Designing a minibinder against a PIN domain nuclease

Target sequence: MASAERFLIDKSAHERLSRQSDVLDTWRDVLLQGRIGISWPTEIEILYSSRSAREYAEVKGTLADLYTWVGEPDDVGRLVLGLQEKLCGKGLRRSAGAVDPLVSVIAEANQLTVLHYDRDFETIASITGQPTRWLAQPGGLD

Starting binder sequence: MTKEELNKLFDEFFEIQKKYLENKGSDKLSKILKEAISVLNKIIDVYLEDAKNGKEPEYSDKGKYYSIESLQNIKLDFKIELLREFS

This is the structural model for those sequences.
């Protein structure tokens, strides 16, 4: 039997998933099956908004309960710098921010589809060839 | 787990649901959500342990109306609402 597709979520998708009930309903079964992972670059972005140590701990605990944790490859720094260089070389500098290439590299190394609501991941995938998935139809959640 | 023990966990859950409904929009909501998630975890653990022993929740007056899937869905809704309290 073929394995069900597994995902690595980014901040843009997390924010929509957690705030919009129709989006949650679409992805509910995938979430409950443990098929949506999270990695530390996305955790850092989400936790950055915490207003106290207590809030930080509570949000971190809830993320760990909601998603499956995903680790980075040993050479993540080298891989991200290489990807950033390729993006810059093709004039795609706006997609060469700090976090999006990190998420893409981690997803590729773990054979996970990037689950997002940010066109930059499609741009990165045009270079890497890795699978990506829009959380919902582009523009449909704005 | 006995019928009485599982029914008691559901009674705890129903009391927490009542507190939840009474406190929507208040500064007490996040604590109540954590309590709800905690009790639901206990019930789900009972369901999982019973499943290892070939037991279905139909032995409980209250458990027979809830599948493990429905309990996990309710818990997910509370987790999402808890995240919204910090957004």
């Amino acid at each position: 039997m073929a394995s069900a597709e597994r995902f690595l979520i980014d901040k843009s998708a997390h924010e929509r998933l957690s705030r919009q009930s129709d989006v949650l309903d679409t992805w509910r079964d995938v979430l409950l099956q443990g098929r949506i992972g999270i990695s530390w670059p996305t955790e850092i972005e989400i936790l950055y908004s915490s207003r106290s140590a207590r809030e930080y701990a509570e949000v971190k605990g809830t993320l760990a309960d909601l998603y499956t944790w995903v680790g980075e490859p040993d050479d993540v720094g080298r891989l991200v710098l290489g990807l950033q260089e390729k993006l810059c070389g093709k004039g795609l500098r706006r997609s060469a921010g700090a976090v999006d290439p990190l998420v893409s590299v981690i997803a590729e190394a773990n054979q996970l589809t990037v689950l997002h609501y940010d066109r930059d991941f499609e741009t990165i995938a045009s270079i890497t060839g890795q699978p990506t998935r829009w959380l919902a139809q582009p523009g449909g959640l704005d | 787990m006995t019928k009485e023990e599982l029914n008691k966990l559901f009674d705890e859950f129903f009391e927490i649901q009542k507190k939840y409904l009474e406190n929507k929009g208040s500064d007490k909501l996040s604590k109540i959500l954590k309590e709800a998630i905690s009790v639901l975890n206990k019930i789900i653990d009972v369901y999982l342990e019973d499943a290892k022993n070939g037991k279905e929740p139909e032995y409980s007056d209250k458990g027979k109306y809830y599948s493990i899937e429905s309990l996990q869905n309710i818990k997910l809704d509370f987790k999402i609402e808890l995240l919204r309290e910090f957004s």

The site on the nuclease is mostly helical. It combines nonpolar residues (L24, L31, L32, V59, L66) with polar and charged ones (S18, R28, E58, T62, D65). The 87-residue binder meets it mainly through helix 3, where L76, I80, L83 and F86 supply nonpolar contacts and N73, D77, K79 and R84 supply polar ones. All structures and outcomes here are computed, and none has been tested experimentally.

Each round alters the parent sequence, meaning the best design so far. Substituted positions always belong to the binder.

Round 1. What follows from K to M at position 79, in helix 3? Prediction: binding is much stronger, and this becomes the parent sequence. The lysine lay against target D65 and hydrogen-bonded to its backbone. Methionine keeps touching D65 and also reaches target T62 and L66, while binder N41 gains a hydrogen bond and K75 a salt bridge to D65. A flexible, uncharged side chain probably suits this partly nonpolar spot, leaving D65 to other partners.

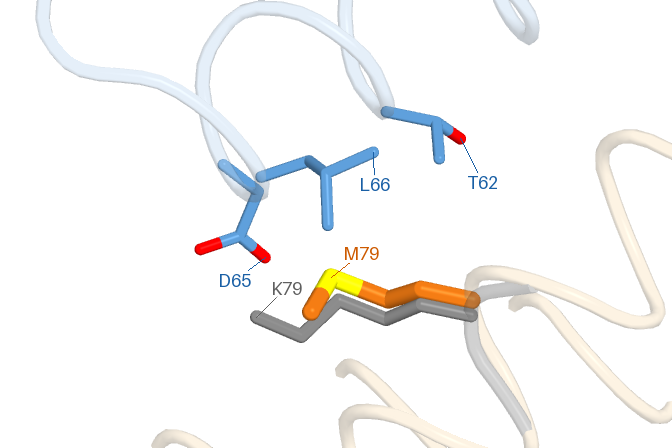
K to M at position 79 beside target T62, D65 and L66, with the old side chain gray, the new one orange and target residues blue. Each close-up shows one of several predicted models, with close polar atoms joined by dashes; some don't hold up in repeat predictions, and the text doesn't count them.

Round 2. How does the binder fare with N to K at position 41, Q to V at 72, N to Y at 73 and L to Q at 76? Prediction: binding is much weaker, so the parent sequence stays. V72 touches target L32, and Y73 hydrogen-bonds to R28 and D29. However, K41 loses the bond to target D65, and Q76 trades leucine's contacts with L24, R28, L31 and L32 for a hydrogen bond to the R28 backbone. Losing that nonpolar cover is a plausible cost, though no substitution is isolated.

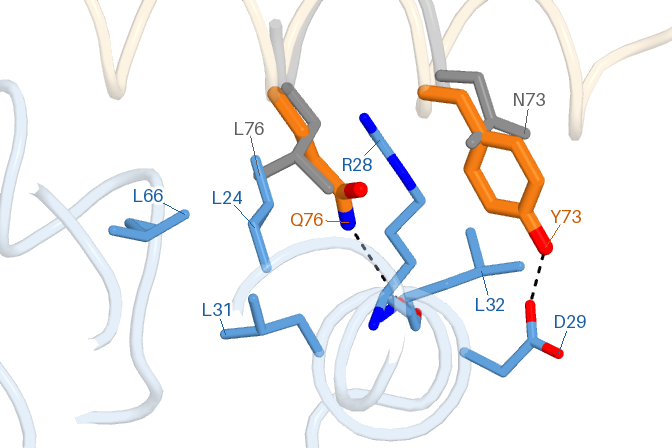
L to Q at position 76 and N to Y at 73, with target L24, R28, D29, L31 and L32.

Round 3. What does L to F at position 83, late in helix 3, do? Prediction: binding weakens sharply, and leucine is retained. Leucine rested on target T62, whereas the ring also reaches H14, L63 and L66. Yet binder N41 and K75 both lose their links to D65. The bulkier residue may shift the helix, so touching more of the target need not mean fitting it better.

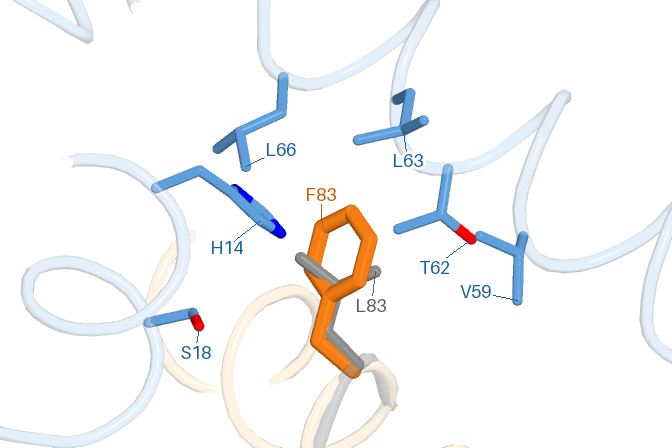
L to F at position 83, with target H14, T62, L63 and L66.

Round 4. And L to H at position 83? Prediction: weaker binding, so the substitution is dropped. Histidine hydrogen-bonds to target H14 and T62, and binder L82 settles against T62. The same links to D65 disappear, however, and M79 loses touch with T62. Since polar and nonpolar rings both do poorly here, shape seems the likely problem.

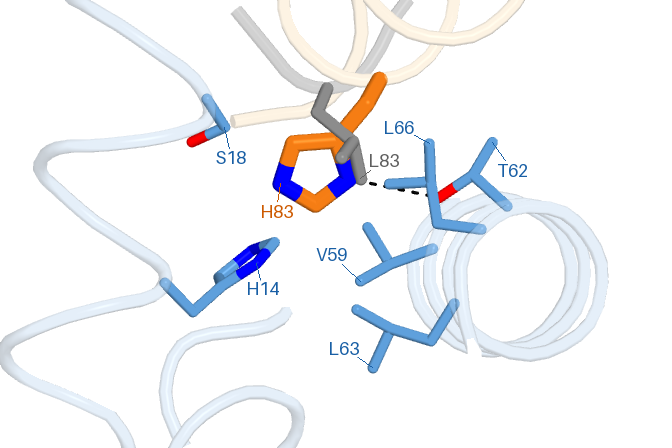
L to H at position 83, with target H14 and T62 among the nearby residues.

Round 5. What comes of K to R at position 75, L to Y at 76, and L to F at both 82 and 83? Prediction: binding is far weaker, and the set is discarded. The model cannot place the binder with confidence, so there are no reliable new contacts to interpret. F83 was already costly alone and may contribute, but the others cannot be judged separately.

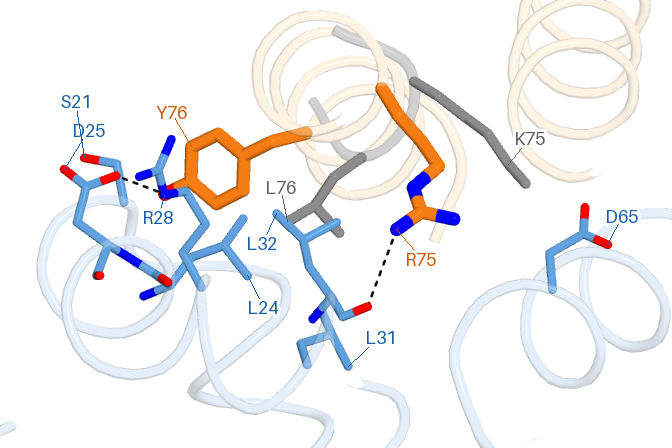
L to Y at position 76 and K to R at 75, with target L24, R28, L31, L32 and D65.

Round 6. What about L to F at position 82 alone? Prediction: binding is stronger, and F82 enters the parent sequence. Leucine only grazed target T62, while phenylalanine lies across E58, V59 and T62. Binder L83 gains contact with L63, although F86 leaves E58. The ring seems to cover surface that leucine could not reach, a benefit that the combined change in round 5 concealed.

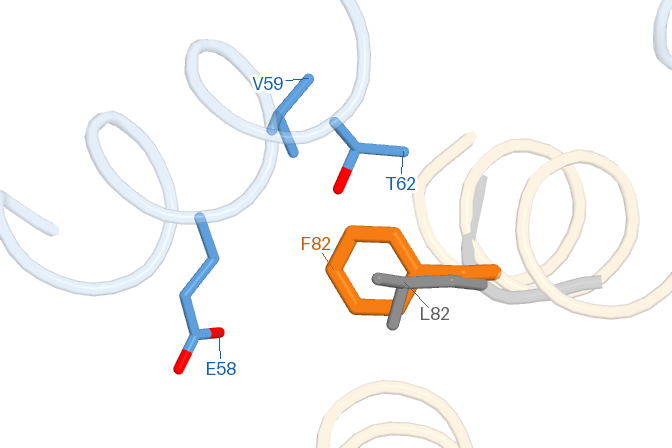
L to F at position 82, with target E58, V59 and T62.

Round 7. Does F to Y at position 82 matter? Prediction: binding is essentially unchanged, and F82 stays. Tyrosine covers the same target residues, E58, V59 and T62. The ring appears to do the work, with the hydroxyl adding no evident benefit.

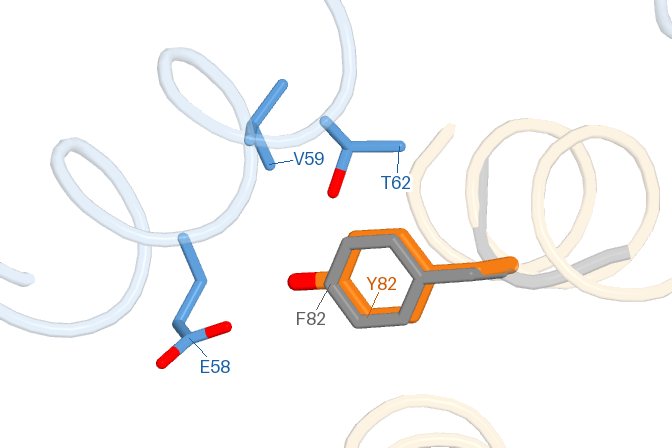
F to Y at position 82, with target E58, V59 and T62.

Round 8. What is the effect of I to M at position 37, in helix 2? Prediction: about the same binding, so isoleucine remains. A glancing contact with target D65 becomes a glancing contact with T62, suggesting a peripheral position. Binder N41 loses its hydrogen bond to D65 without apparent cost, so that bond is probably dispensable.

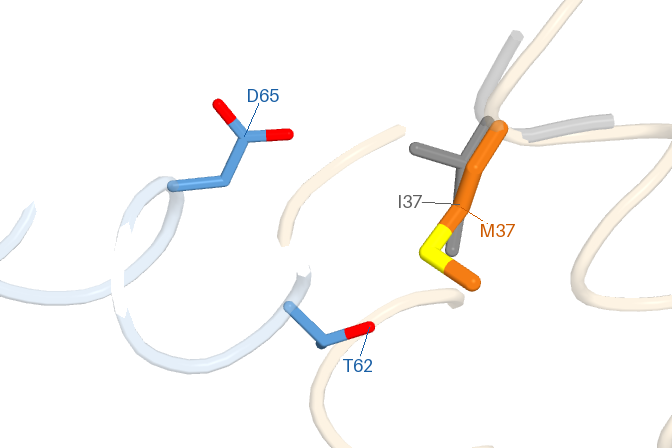
I to M at position 37, with target T62 and D65.

Round 9. How does L to M at position 76 compare? Prediction: binding holds level, and the parent sequence keeps leucine. In the current model leucine touches target R28 and L32. Methionine adds L24, L31 and L66, and binder F86 picks up I46. Either nonpolar side chain seems adequate, and the contacts do not explain why the wider reach earns nothing.

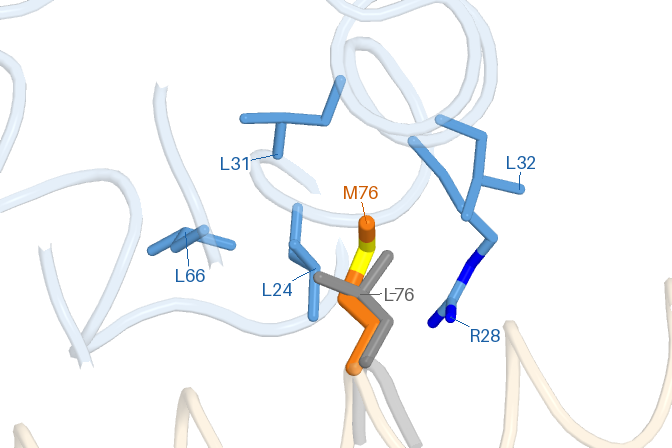
L to M at position 76, with target L24, R28, L31, L32 and L66.

Round 10. What happens with D to M at position 77? Prediction: binding is weaker, and aspartate stays. Its salt bridge with target R28 gives way to a nonpolar contact with L24, while binder R84 comes against R19. These gains apparently fail to repay the loss of a charge partner for R28.

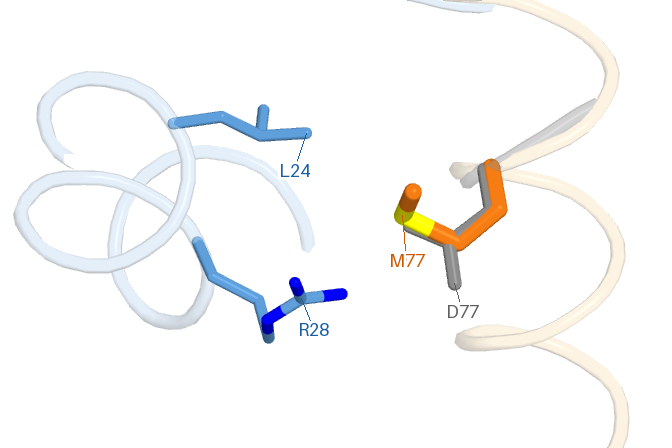
D to M at position 77, with target L24 and R28.

Round 11. And N to L at position 73, a helical turn earlier? Prediction: this weakens binding and is not carried forward. Asparagine hydrogen-bonded to target R28, whereas leucine merely leans on it. A polar side chain may be better suited to the surroundings of this arginine.

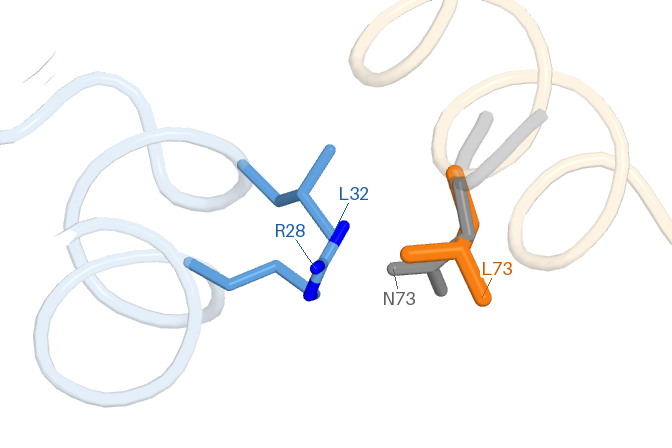
N to L at position 73, with target R28 and L32.

Round 12. What results from K to M at position 34, S to I at 60, N to E at 73 and F to Y at 86? Prediction: binding is stronger, and all four join the parent sequence. Y86 keeps phenylalanine's contacts with target S49, S50, E55 and V59, adds I46, and hydrogen-bonds to the backbone of I46 and S50. M34 stays against E58 but gives up a hydrogen bond to T62, and position 60 remains out of contact. E73 only brushes R28 and L32, so the earlier hydrogen bond there is not essential. The tyrosine hydroxyl is an attractive explanation, but its share is not isolated.

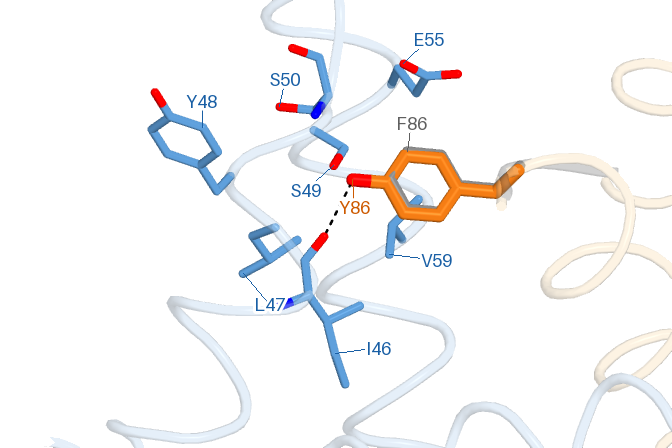
F to Y at position 86, with target I46, S49, S50, E55 and V59.

Round 13. How do M to L at position 34, E to L at 73, L to P at 76 and M to I at 79 act together? Prediction: binding falls steeply, and none is kept. L34 still meets target E58, and L73 makes a backbone hydrogen bond to R28. P76 loses R28, I79 loses T62, and binder Y86 no longer rests against I46. Proline tends to disrupt helices and leucine at 73 was unfavorable before, so several causes are possible.

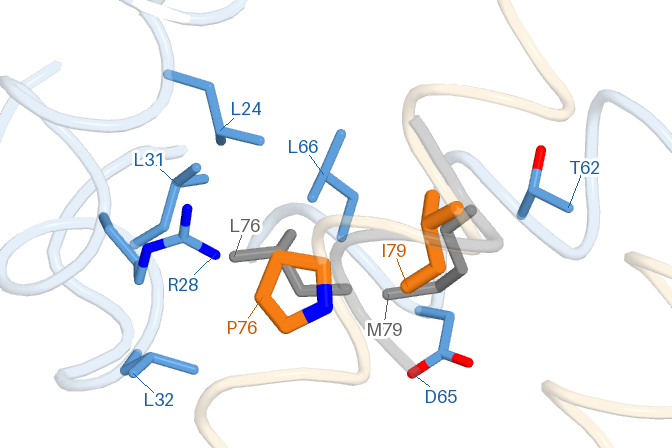
L to P at position 76 and M to I at 79, with target R28, L32, T62, D65 and L66.

Round 14. What does S to Y at position 87, the binder's last residue, bring? Prediction: weaker binding, so serine remains. Serine scarcely reached target R19, while tyrosine lies against H14 and E15 and hydrogen-bonds to H14. Despite some other gains, binder L76 loses R28, L83 loses L63 and Y86 loses its close fit against I46. Accommodating the ring may unsettle the rest of helix 3.

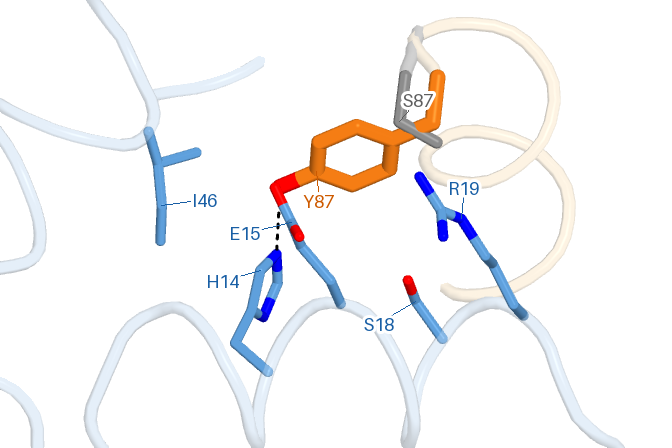
S to Y at position 87, with target H14, E15, R19 and I46.

Round 15. What follows from G to T at position 25, K to S at 31, D to F at 61 and Q to L at 72? Prediction: binding shows no real change, and the parent sequence stands. The first three positions have no lasting contact with the target before or after, and position 72 still only skims L32. Binder L76 slips from R28 at no evident cost. These substitutions probably lie too far out to matter.

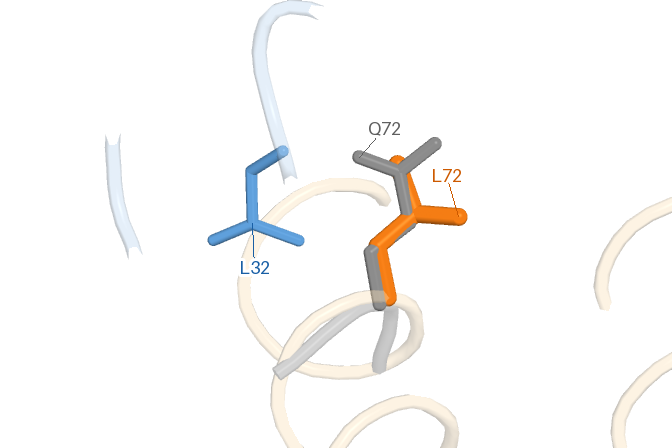
Q to L at position 72, with target L32.

Round 16. And Q to R at position 72 alone? Prediction: binding is much as before, so glutamine stays. Arginine also just skims target L32 and finds no charge partner, while binder L76 again leaves R28. This edge position appears tolerant of different chemistries.

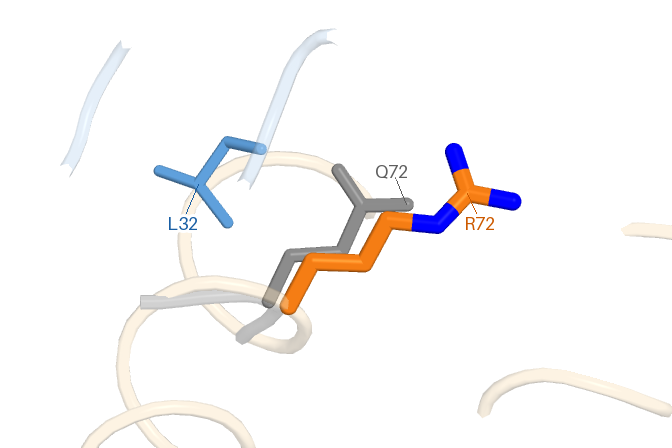
Q to R at position 72, with target L32.

Round 17. What comes of F to L at position 13, D to S at 27, M to Q at 79 and F to L at 82? Prediction: binding is weaker, and the set is dropped. Positions 13 and 27 make no sustained target contact. Q79 still touches target T62 and L66 and hydrogen-bonds to D65, but L82 loses V59 and only grazes E58 and T62. Neighboring contacts rearrange, with binder I80 leaving L66 and L83 leaving L63. Removing the ring at 82 is a likely contributor, given round 6, though the others may share the cost.

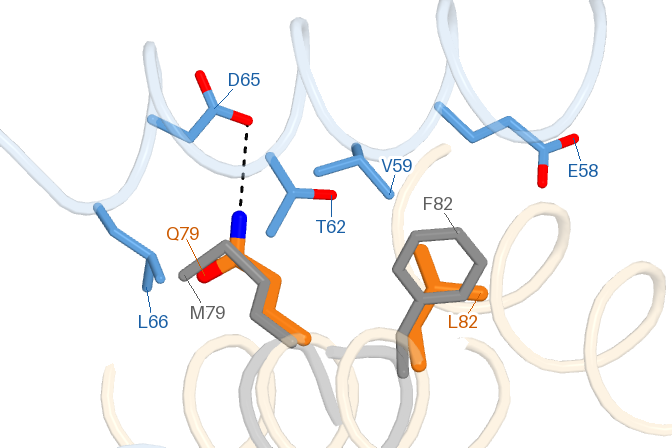
M to Q at position 79 and F to L at 82, with target E58, V59, T62, D65 and L66.

The best design overall comes from round 12. It carries M34, I60, E73, M79, F82 and Y86, has a confidently modelled interface, and is predicted to bind much more strongly than the starting binder.

Final binder sequence: MTKEELNKLFDEFFEIQKKYLENKGSDKLSKILMEAISVLNKIIDVYLEDAKNGKEPEYIDKGKYYSIESLQEIKLDFMIEFLREYS

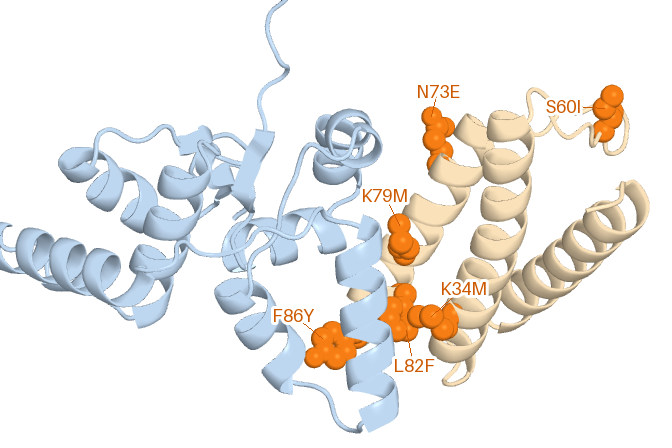
The whole final complex, with the target pale blue, the binder pale orange and side chains that differ from the start shown as orange spheres.

For this target, the predictions favor a helix with a closely fitted nonpolar face. On the binder, that means leucine or methionine at 76 near target L32, methionine at 79 against T62, D65 and L66, an aromatic ring at 82 over E58, V59 and T62, and leucine at 83. I80, never varied, covers target S18, L24 and L66. Y86 reaches the backbone of target I46 and S50, though its support comes from a combined change.

Around that face, the predictions favor aspartate at 77 paired with target R28 and a polar residue at 73. The favored design also keeps K75 paired with target D65 and R84 bonded to the S18 backbone. They disfavor rings at 83, tyrosine at 87, methionine at 77 and leucine at 73. Glutamine, tyrosine and proline at 76 are suspect, but appear only in combinations. Throughout, extra contacts are a poor guide when they come at the expense of the existing fit.